# A nanobody against a Streptomyces DUF1918 domain-containing protein

Target, a DUF1918 domain-containing protein from Streptomyces: MQFKQGDKVICTLDGLEVEVEFGPVVSSVGNPSYLVKWSDGRSSLVWVGDLEPAPRFKVGQEVLYRDRAVELVSGPFLDSDGDLFWVVKGEKAHDQAWEMYMENV

Starting nanobody, numbered sequentially along its chain: QVQLQESGGGLVQAGGSLRLSCAASGTTSRITNMGWYRQAPGKEREFVATILKDRKAYYADSVKGRFTISRDNAKNTVYLQMNSLKPEDTAVYYCAVNERGRDSTFYWGQGTQVTVSS

Computed backbone of the complex, before any changes:
């Protein structure tokens, strides 16, 4: 799992949303961390294992998935790589869809 | 190409149990998520459960606590244990799998009928 500057993520230590400022920073012991910023303006290095992607959407929302309008019906779920996916429905097809390919309608 | 074959459907009284199986064959090395969907007459196909290769499982709210999904990675087989069945669970149940990568390619089985009588 790798984040980039500007990503919104959840710090699992306190359950709060933070923003990635930079990283990864790999210490001599090989534990990659990111500098993240809380809403109050504080920053700290947080180990990647204590960060999860923050979902941008909610169940019931209509989104564009690769130029198709779909409704989010279940999720968010984490895949084995730590990326968010959802169960969606469109007009004729059900699918699992990854949030990284979703846009606001 | 992946082929899916469901089995284990049938008629059962409300409160009863059934266990569905789905075996994948063909080019199975790239299979990642396996899962179950269902379609009742006159309704759209809906999500039931999915299971990742590491066996982490996710469920629709309507089946949580009653249904359990599991998989045998060596056999490329996914199972759905359905307990405390209700008439509302009556549907054709479809097995589905994704291939490796985030560009999902769903393969679907032909479905197995589950009928729950009151």
């Amino acid at each position: 799992m790798q984040f980039k500057q500007g990503d919104k993520v959840i710090c699992t230590l306190d359950g709060l949303e933070v923003e990635v400022e930079f990283g990864p920073v790999v210490s001599s012991v090989g534990n990659p961390s990111y500098l993240v910023k809380w809403s109050d303006g504080r920053s700290s290095l947080v180990w990647v294992g204590d960060l999860e992607p923050a979902p941008r959407f909610k169940v019931g929302q209509e989104v564009l998935y690769r130029d198709r309008a779909v409704e989010l019906v279940s999720g968010p779920f984490l895949d084995s790589d730590g990326d968010l996916f959802w169960v969606v429905k469109g007009e004729k097809a059900h699918d699992q869809a990854w949030e990284m390919y979703m846009e606001n309608v | 190409q992946v082929q899916l074959q469901e089995s284990g459907g049938g008629l059962v009284q409300a409160g009863g149990s059934l266990r569905l199986s789905c075996a994948a064959s063909g080019t199975t090395s790239r299979i990642t998520n396996m899962g179950w969907y269902r379609q009742a007459p006159g309704k759209e196909r809906e999500f039931v459960a999915t299971i990742l290769k590491d066996r982490k499982a996710y469920y629709a709210d309507s089946v949580k606590g009653r249904f359990t999904i599991s998989r045998d990675n060596a056999k490329n087989t996914v199972y759905l244990q359905m307990n405390s069945l209700k008439p509302e669970d009556t549907a054709v149940y479809y097995c589905a799998v994704n291939e490796r990568g985030r560009d999902s390619t769903f393969y679907w089985g032909q479905g197995t009928q589950v009928t729950v009588s009151s």

Binding was never measured, so every structure and outcome here is a computational prediction.

## Variant 1: p.Asn33Gln and p.Arg102Leu

The binder's Asn33, in CDR1, hydrogen-bonds to target Gln96. Its Arg102, in CDR3, forms salt bridges with the target's Asp79, Asp81 and Asp83 and lies against Asp83, Trp98, Met100 and Tyr101. The mutations are expected to reduce affinity greatly, and the starting design remains the incumbent. No reliable pose emerges. Leucine cannot balance the clustered negative charges, a plausible cause, although the longer amide at position 33 may contribute.

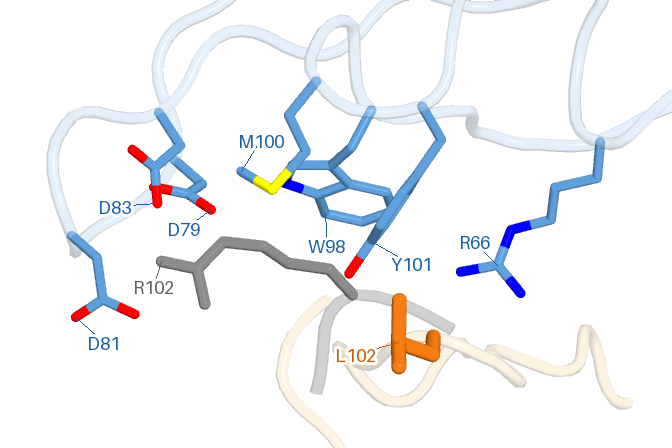
Mutation p.Arg102Leu on the earlier pose near target Asp79, Asp81, Asp83 and Trp98, with the old side chain gray, the new one orange and target residues blue. These views use one predicted model apiece and draw its polar contacts as dashes; a bond that most other predictions lack is treated as absent in the text.

## Variant 2: p.Tyr58Phe and p.Arg102Thr

In the binder's CDR2, Tyr58 rests against target Phe77 and Phe85 and hydrogen-bonds to the Leu78 backbone, while Arg102 serves the aspartate cluster. This pair is expected to reduce affinity. The model cannot place the binder with confidence. Phenylalanine lacks tyrosine's hydroxyl and threonine lacks arginine's charge and reach, so either loss could be responsible.

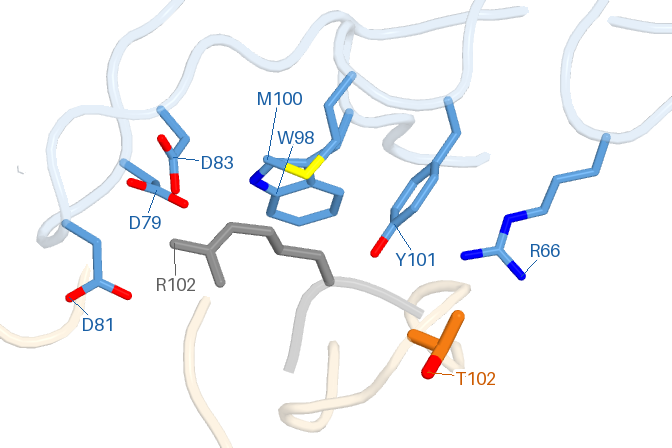
Mutation p.Arg102Thr, laid onto the earlier pose beside target Asp79, Asp81, Asp83 and Trp98.

## Variant 3: p.Tyr58Arg

Here the only mutation replaces the binder ring that meets target Phe77, Phe85 and the Leu78 backbone. A large reduction in affinity is expected, with no dependable pose. A flexible, charged side chain is probably a poor substitute for a ring on this hydrophobic patch.

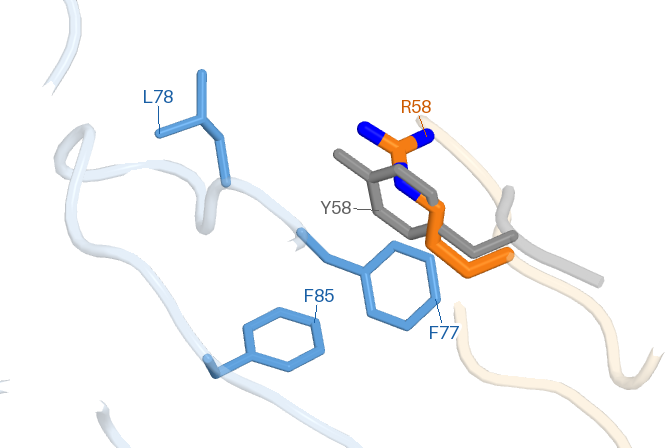
Position 58 with p.Tyr58Arg, near target Phe77, Leu78 and Phe85.

## Variant 4: p.Tyr58Gln and p.Asn98Gly

The binder's Tyr58 covers the target's phenylalanine patch, whereas Asn98 in CDR3 only grazes target Gln96. Affinity is expected to be reduced, and the pose is again uncertain. Glutamine can hydrogen-bond but offers little nonpolar surface, which fits the arginine result. Glycine could also loosen CDR3, so the cause stays open.

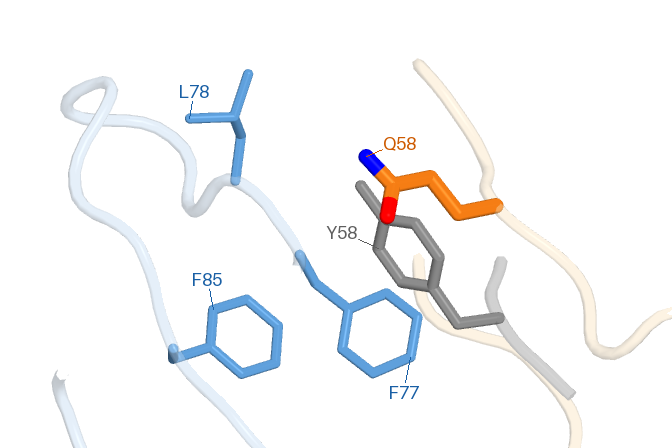
Target Phe77, Leu78 and Phe85 around p.Tyr58Gln.

## Variant 5: p.Arg100Lys and p.Asp103Gly

Both positions lie in the binder's CDR3, where Arg100 has no stable partner and Asp103 forms a salt bridge with target Arg66. The pair is expected to enhance affinity and becomes the incumbent.

Lys100 takes over the salt bridges to target Asp79, Asp81 and Asp83 and lies against Asp83 and Trp98, leaving binder Arg102 merely brushing target Arg66. Gly103 hydrogen-bonds through its backbone to target Tyr65. Elsewhere, binder Asn33 reaches target Trp98 and binder Tyr37 engages Asp95 and Gln96, while the framework loses contacts with target Ser74, Phe77 and His94. Glycine's flexibility may let the loop deliver lysine to the cluster, but neither mutation is tested alone.

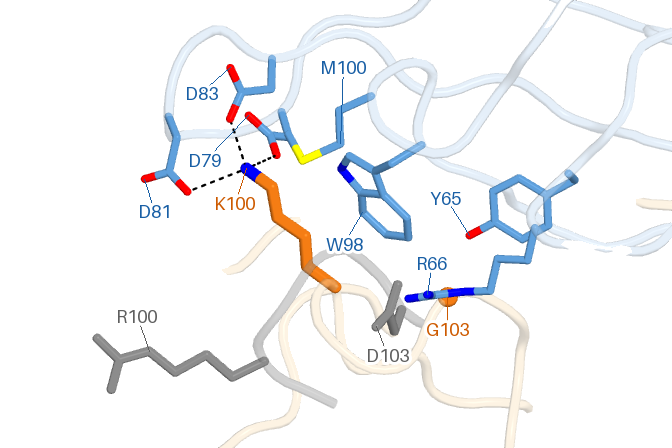
Mutations p.Arg100Lys and p.Asp103Gly among target Tyr65, Arg66, Asp79, Asp81 and Asp83, with the old binder laid onto the new pose.

## Variant 6: p.Thr50Tyr and p.Lys100Leu

Thr50, in the binder's CDR2, touches target Phe85 and Gln96 and hydrogen-bonds to the latter; Lys100 pairs with the aspartates. These mutations are expected to reduce affinity sharply. No trustworthy pose is found. Leucine removes the cluster's counter-charge, and tyrosine may be too bulky for threonine's place.

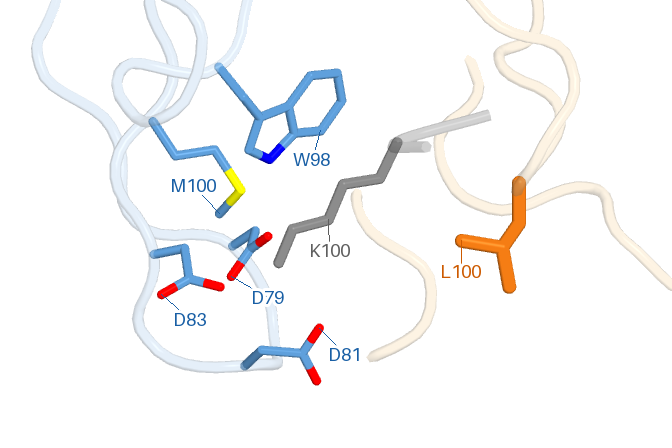
Mutation p.Lys100Leu on the earlier pose, beside target Asp79, Asp81, Asp83 and Trp98.

## Variant 7: p.Lys100Val

This mutation alone replaces the binder lysine that contacts the target's aspartate cluster and Trp98. Expected affinity is greatly reduced, and the binder has no well-defined placement. Short, uncharged valine presumably can neither reach nor neutralize the carboxylates. Losing this lysine could by itself account for variant 6.

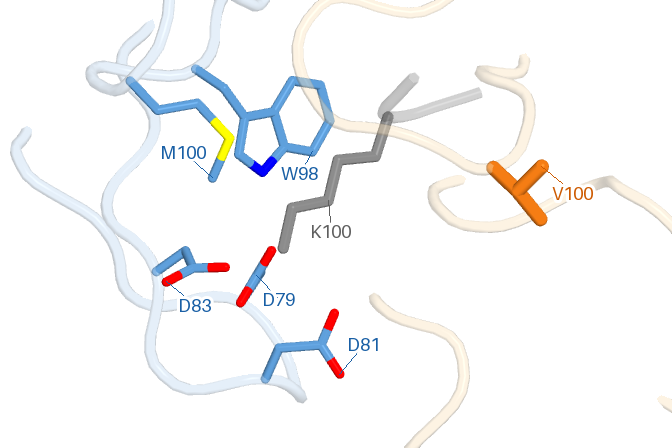
Target Asp79, Asp81, Asp83 and Trp98 with p.Lys100Val laid onto the earlier pose.

## Variant 8: p.Thr50Gln and p.Gly103Ala

The binder's Thr50 sits against target Phe85 and Gln96, and its Gly103 backbone bonds to target Tyr65. The variant is expected to reduce affinity severely, even with Lys100 intact. Its pose is unresolved. Glutamine may crowd the interface, or alanine may disfavor a loop shape that glycine permits.

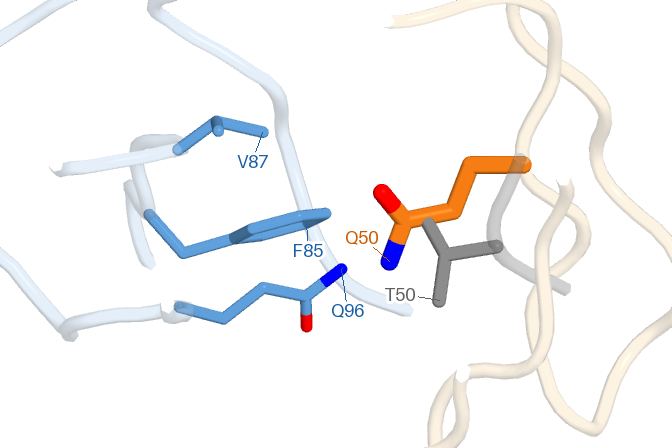
Mutation p.Thr50Gln near target Phe85, Val87 and Gln96.

## Variant 9: p.Lys100Tyr and p.Arg102Gly

Binder Lys100 holds the target's aspartate cluster, while Arg102 only skims target Arg66. A steep reduction in affinity is expected, without a credible pose. The loop loses both cations that have served the cluster. Given variant 7, the missing lysine is the likelier cause.

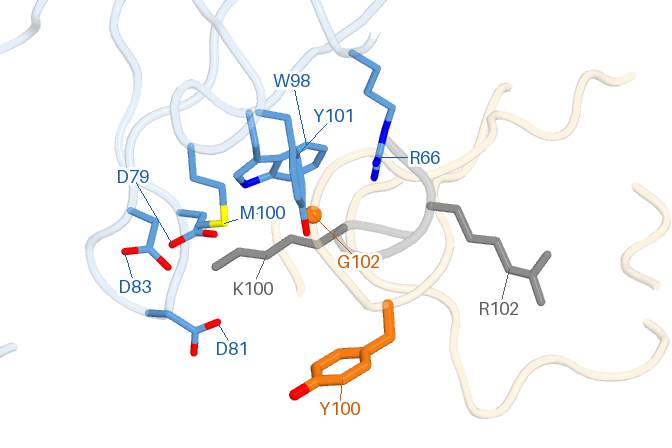
Mutations p.Lys100Tyr and p.Arg102Gly on the earlier pose, near target Arg66, Asp79, Asp81 and Asp83.

## Variant 10: p.Arg102Glu and p.Ser104His

These CDR3 residues make only glancing contacts, Arg102 with target Arg66 and Ser104 with target Tyr65, Asp95 and Gln96. Together the mutations are expected to reduce affinity. His104 rests on Tyr65 and hydrogen-bonds to it and Asp95, Glu102 hardly meets target Arg66 and Tyr101, and binder Tyr37 loses its packing on Asp95. The new bonds bring no net benefit, perhaps because the charge reversal is costly near an acidic surface.

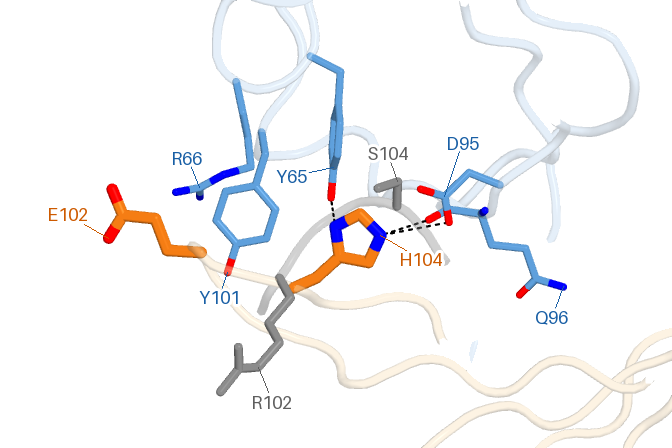
Mutations p.Ser104His and p.Arg102Glu near target Tyr65, Arg66 and Asp95, with the old binder laid onto the new pose.

## Variant 11: p.Gly101Glu

Gly101, in the binder's CDR3, makes a backbone hydrogen bond to target Arg66. Its replacement is expected to enhance affinity and is carried into the new incumbent. Glu101 only brushes target Arg66 and Tyr101. Binder Lys100 gains a backbone hydrogen bond to that tyrosine, while Gly103 loses its bond to target Tyr65. The contacts do not clearly explain the gain; replacing glycine may steady the loop beside the lysine.

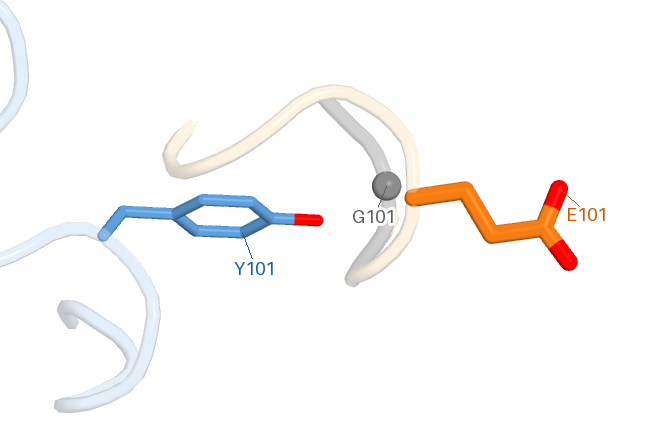
Mutation p.Gly101Glu beside target Tyr101.

## Variant 12: p.Tyr58Leu

Binder Tyr58 still lies on target Phe77 and Phe85 and bonds to the Leu78 backbone. Leucine here is expected to reduce affinity. It keeps both phenylalanine contacts but cannot make the hydrogen bond. Binder Thr50 also leaves Phe85, although Gly103 regains target Tyr65. Nonpolar bulk seems to preserve the pose, while tyrosine's ring and hydroxyl probably fit it better.

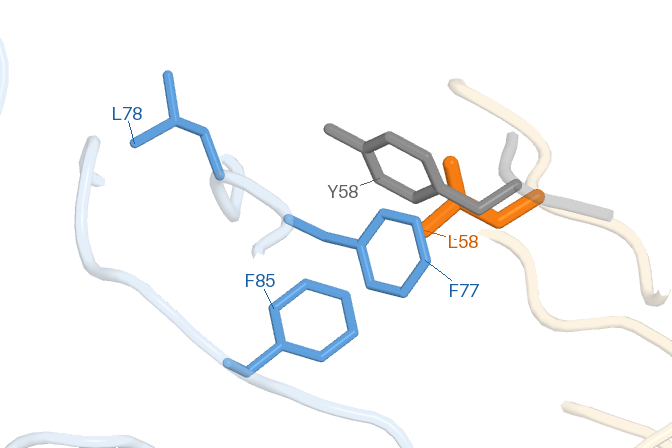
Mutation p.Tyr58Leu against target Phe77, Leu78 and Phe85.

## Variant 13: p.Lys100Arg

The binder's Lys100 engages the target's aspartates and Trp98 and, through its backbone, Tyr101. Restoring arginine is expected to reduce affinity. As in the starting design, Arg100 finds no lasting partner. Binder Phe47 regains target Phe77, but packing on target Ala93, Gln96 and Trp98 is lost elsewhere. Charge alone is apparently insufficient: from this position, lysine's compact ammonium may fit where a broad guanidinium does not.

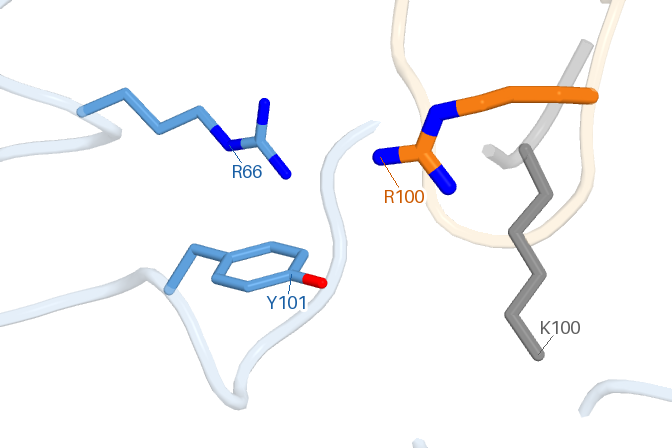
Mutation p.Lys100Arg with target Arg66 and Tyr101, the old binder laid onto the new pose.

## Variant 14: p.Asn98Gln and p.Phe106Lys

In the binder's CDR3, Asn98 now lies against target Gln96 and Trp98, and Phe106 against target Asp95. Affinity is expected to stay about the same, so the incumbent stands. Gln98 keeps that packing and adds hydrogen bonds to Asp95 and the Gln96 backbone, while Lys106 makes no persistent contact. Binder Glu44 reaches target Lys92, but Lys100 loses its bond to target Tyr101. Gains and losses may simply cancel.

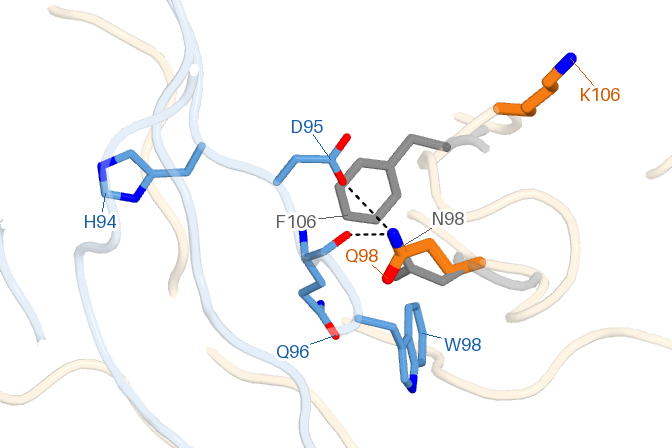
Mutations p.Asn98Gln and p.Phe106Lys along target His94, Asp95, Gln96 and Trp98.

## Variant 15: p.Lys100Leu and p.Gly103Tyr

Binder Lys100 occupies the aspartate cluster, and Gly103 lightly touches target Tyr65, Arg66, Trp98 and Tyr101. The pair is expected to reduce affinity greatly. Tyr103 leans on Arg66, but Leu100 makes no sustained contact, and packing on target Ala93, Gln96 and Trp98 is lost elsewhere. As with the other lysine replacements, the missing salt bridges probably dominate, though tyrosine may also distort the loop.

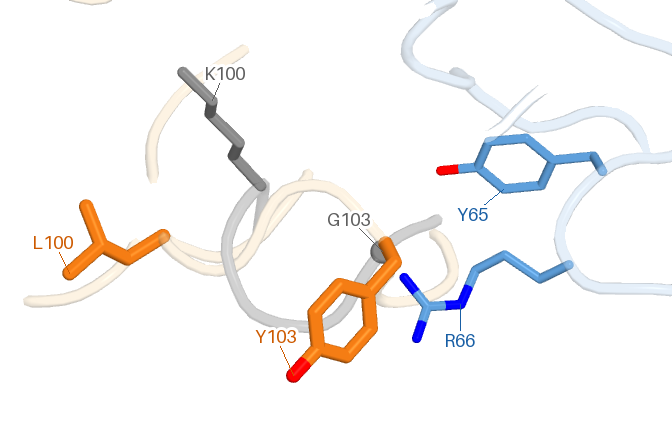
Mutations p.Lys100Leu and p.Gly103Tyr with target Tyr65 and Arg66, the old binder laid onto the new pose.

## Variant 16: p.Asn33Thr and p.Asp54Pro

The binder's Asn33 bonds to target Gln96 and touches Trp98, and Asp54 in CDR2 hydrogen-bonds to target Ser80. Little change in affinity is expected, and neither mutation is kept. Thr33 preserves asparagine's contacts and adds target Phe85. Pro54 disengages, but the backbone of binder Lys53 bonds to Ser80, possibly compensating. Other packing shifts both ways, and binder Lys100 loses its bond to target Tyr101.

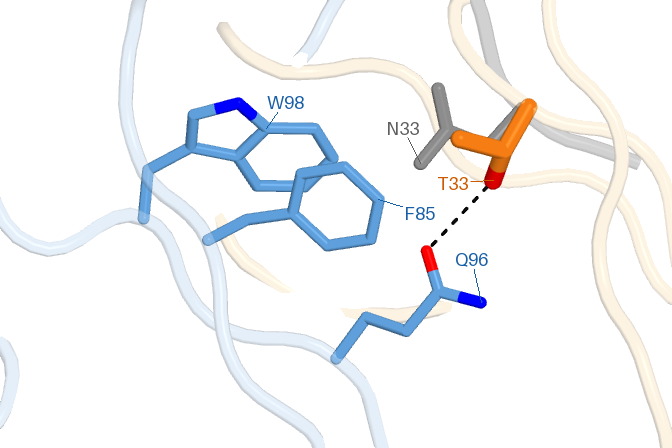
Mutation p.Asn33Thr among target Phe85, Gln96 and Trp98.

## Variant 17: p.Leu52Thr and p.Phe106Ser

Leu52, in the binder's CDR2, sits against target Asp79 and Phe85, while Phe106 touches target Asp95. An enhancement in affinity is expected, making this variant the incumbent. Thr52 keeps both of leucine's contacts, and Ser106 has no regular partner. Binder Lys56 gains a hydrogen bond to the Asp79 backbone and Glu44 meets target Lys92, while Lys100 stops packing on Asp83 but keeps the salt bridge. Smaller, polar threonine may suit this partly acidic edge, but the mutations' shares cannot be separated.

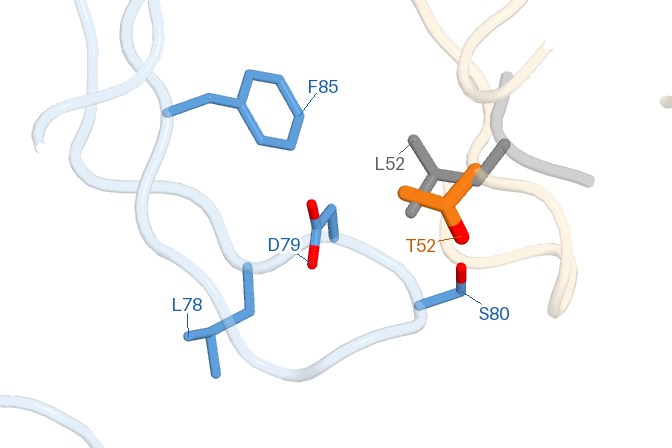
Mutation p.Leu52Thr near target Leu78, Asp79, Ser80 and Phe85.

## Variant 18: p.Thr50Gly

Binder Thr50 contacts target Phe85 and hydrogen-bonds to Gln96. Removing its side chain is expected to leave affinity essentially unchanged, and the incumbent is retained. Gly50 falls out of contact, but binder Tyr58 now touches Gln96 and moves its hydrogen bond there, while binder Lys56 takes over the target's Leu78 backbone. These neighbors appear to make up for the loss.

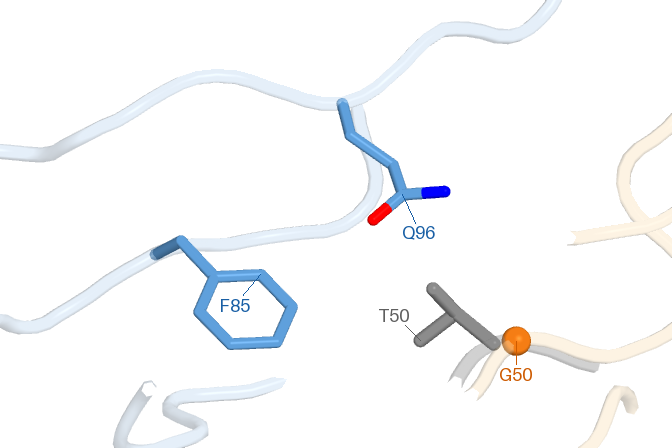
Mutation p.Thr50Gly beside target Phe85 and Gln96.

## The best design and what the target favors

Variant 17 is the best overall, carrying p.Leu52Thr, p.Arg100Lys, p.Gly101Glu, p.Asp103Gly and p.Phe106Ser. It is expected to enhance affinity greatly over the starting design, although its modelled interface is only moderately confident.

Final sequence: QVQLQESGGGLVQAGGSLRLSCAASGTTSRITNMGWYRQAPGKEREFVATITKDRKAYYADSVKGRFTISRDNAKNTVYLQMNSLKPEDTAVYYCAVNEKERGSTSYWGQGTQVTVSS

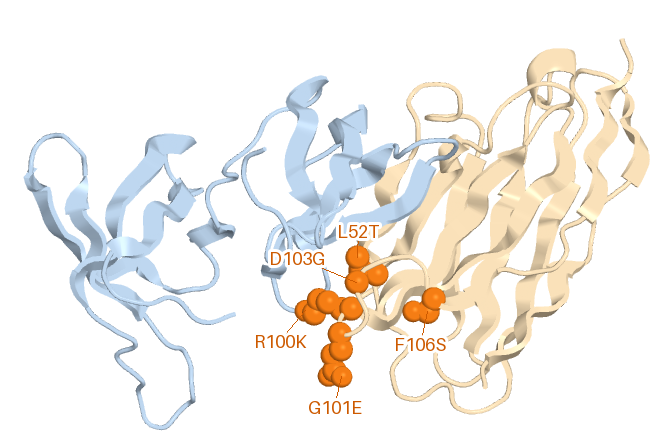
The final complex, with the target pale blue, the binder pale orange and side chains that differ from the start as orange spheres.

Above all, the predictions favor a well-placed positive charge at the target's Asp79, Asp81 and Asp83, best supplied by lysine at binder position 100. They also favor tyrosine at binder position 58, covering target Phe77 and Phe85 and bonding to the Leu78 backbone.

Small polar residues at binder positions 33, 50 and 52 suit the surface around target Phe85 and Gln96, although position 50 also tolerates glycine. The binder's Tyr37 and Glu44 to Phe47 contact the target strands spanning Val87 to Gln96, but these framework positions are untested. In CDR3, the favored loop has Glu101 and Gly103 and meets target Arg66, Asp95 and Tyr101 largely through its backbone; position 106 needs no aromatic ring.

The predictions argue against replacing the binder's Lys100, even with arginine, or Tyr58. Larger side chains at binder positions 50 and 103 and an acid at 102 also warrant caution, though each appears only alongside another mutation.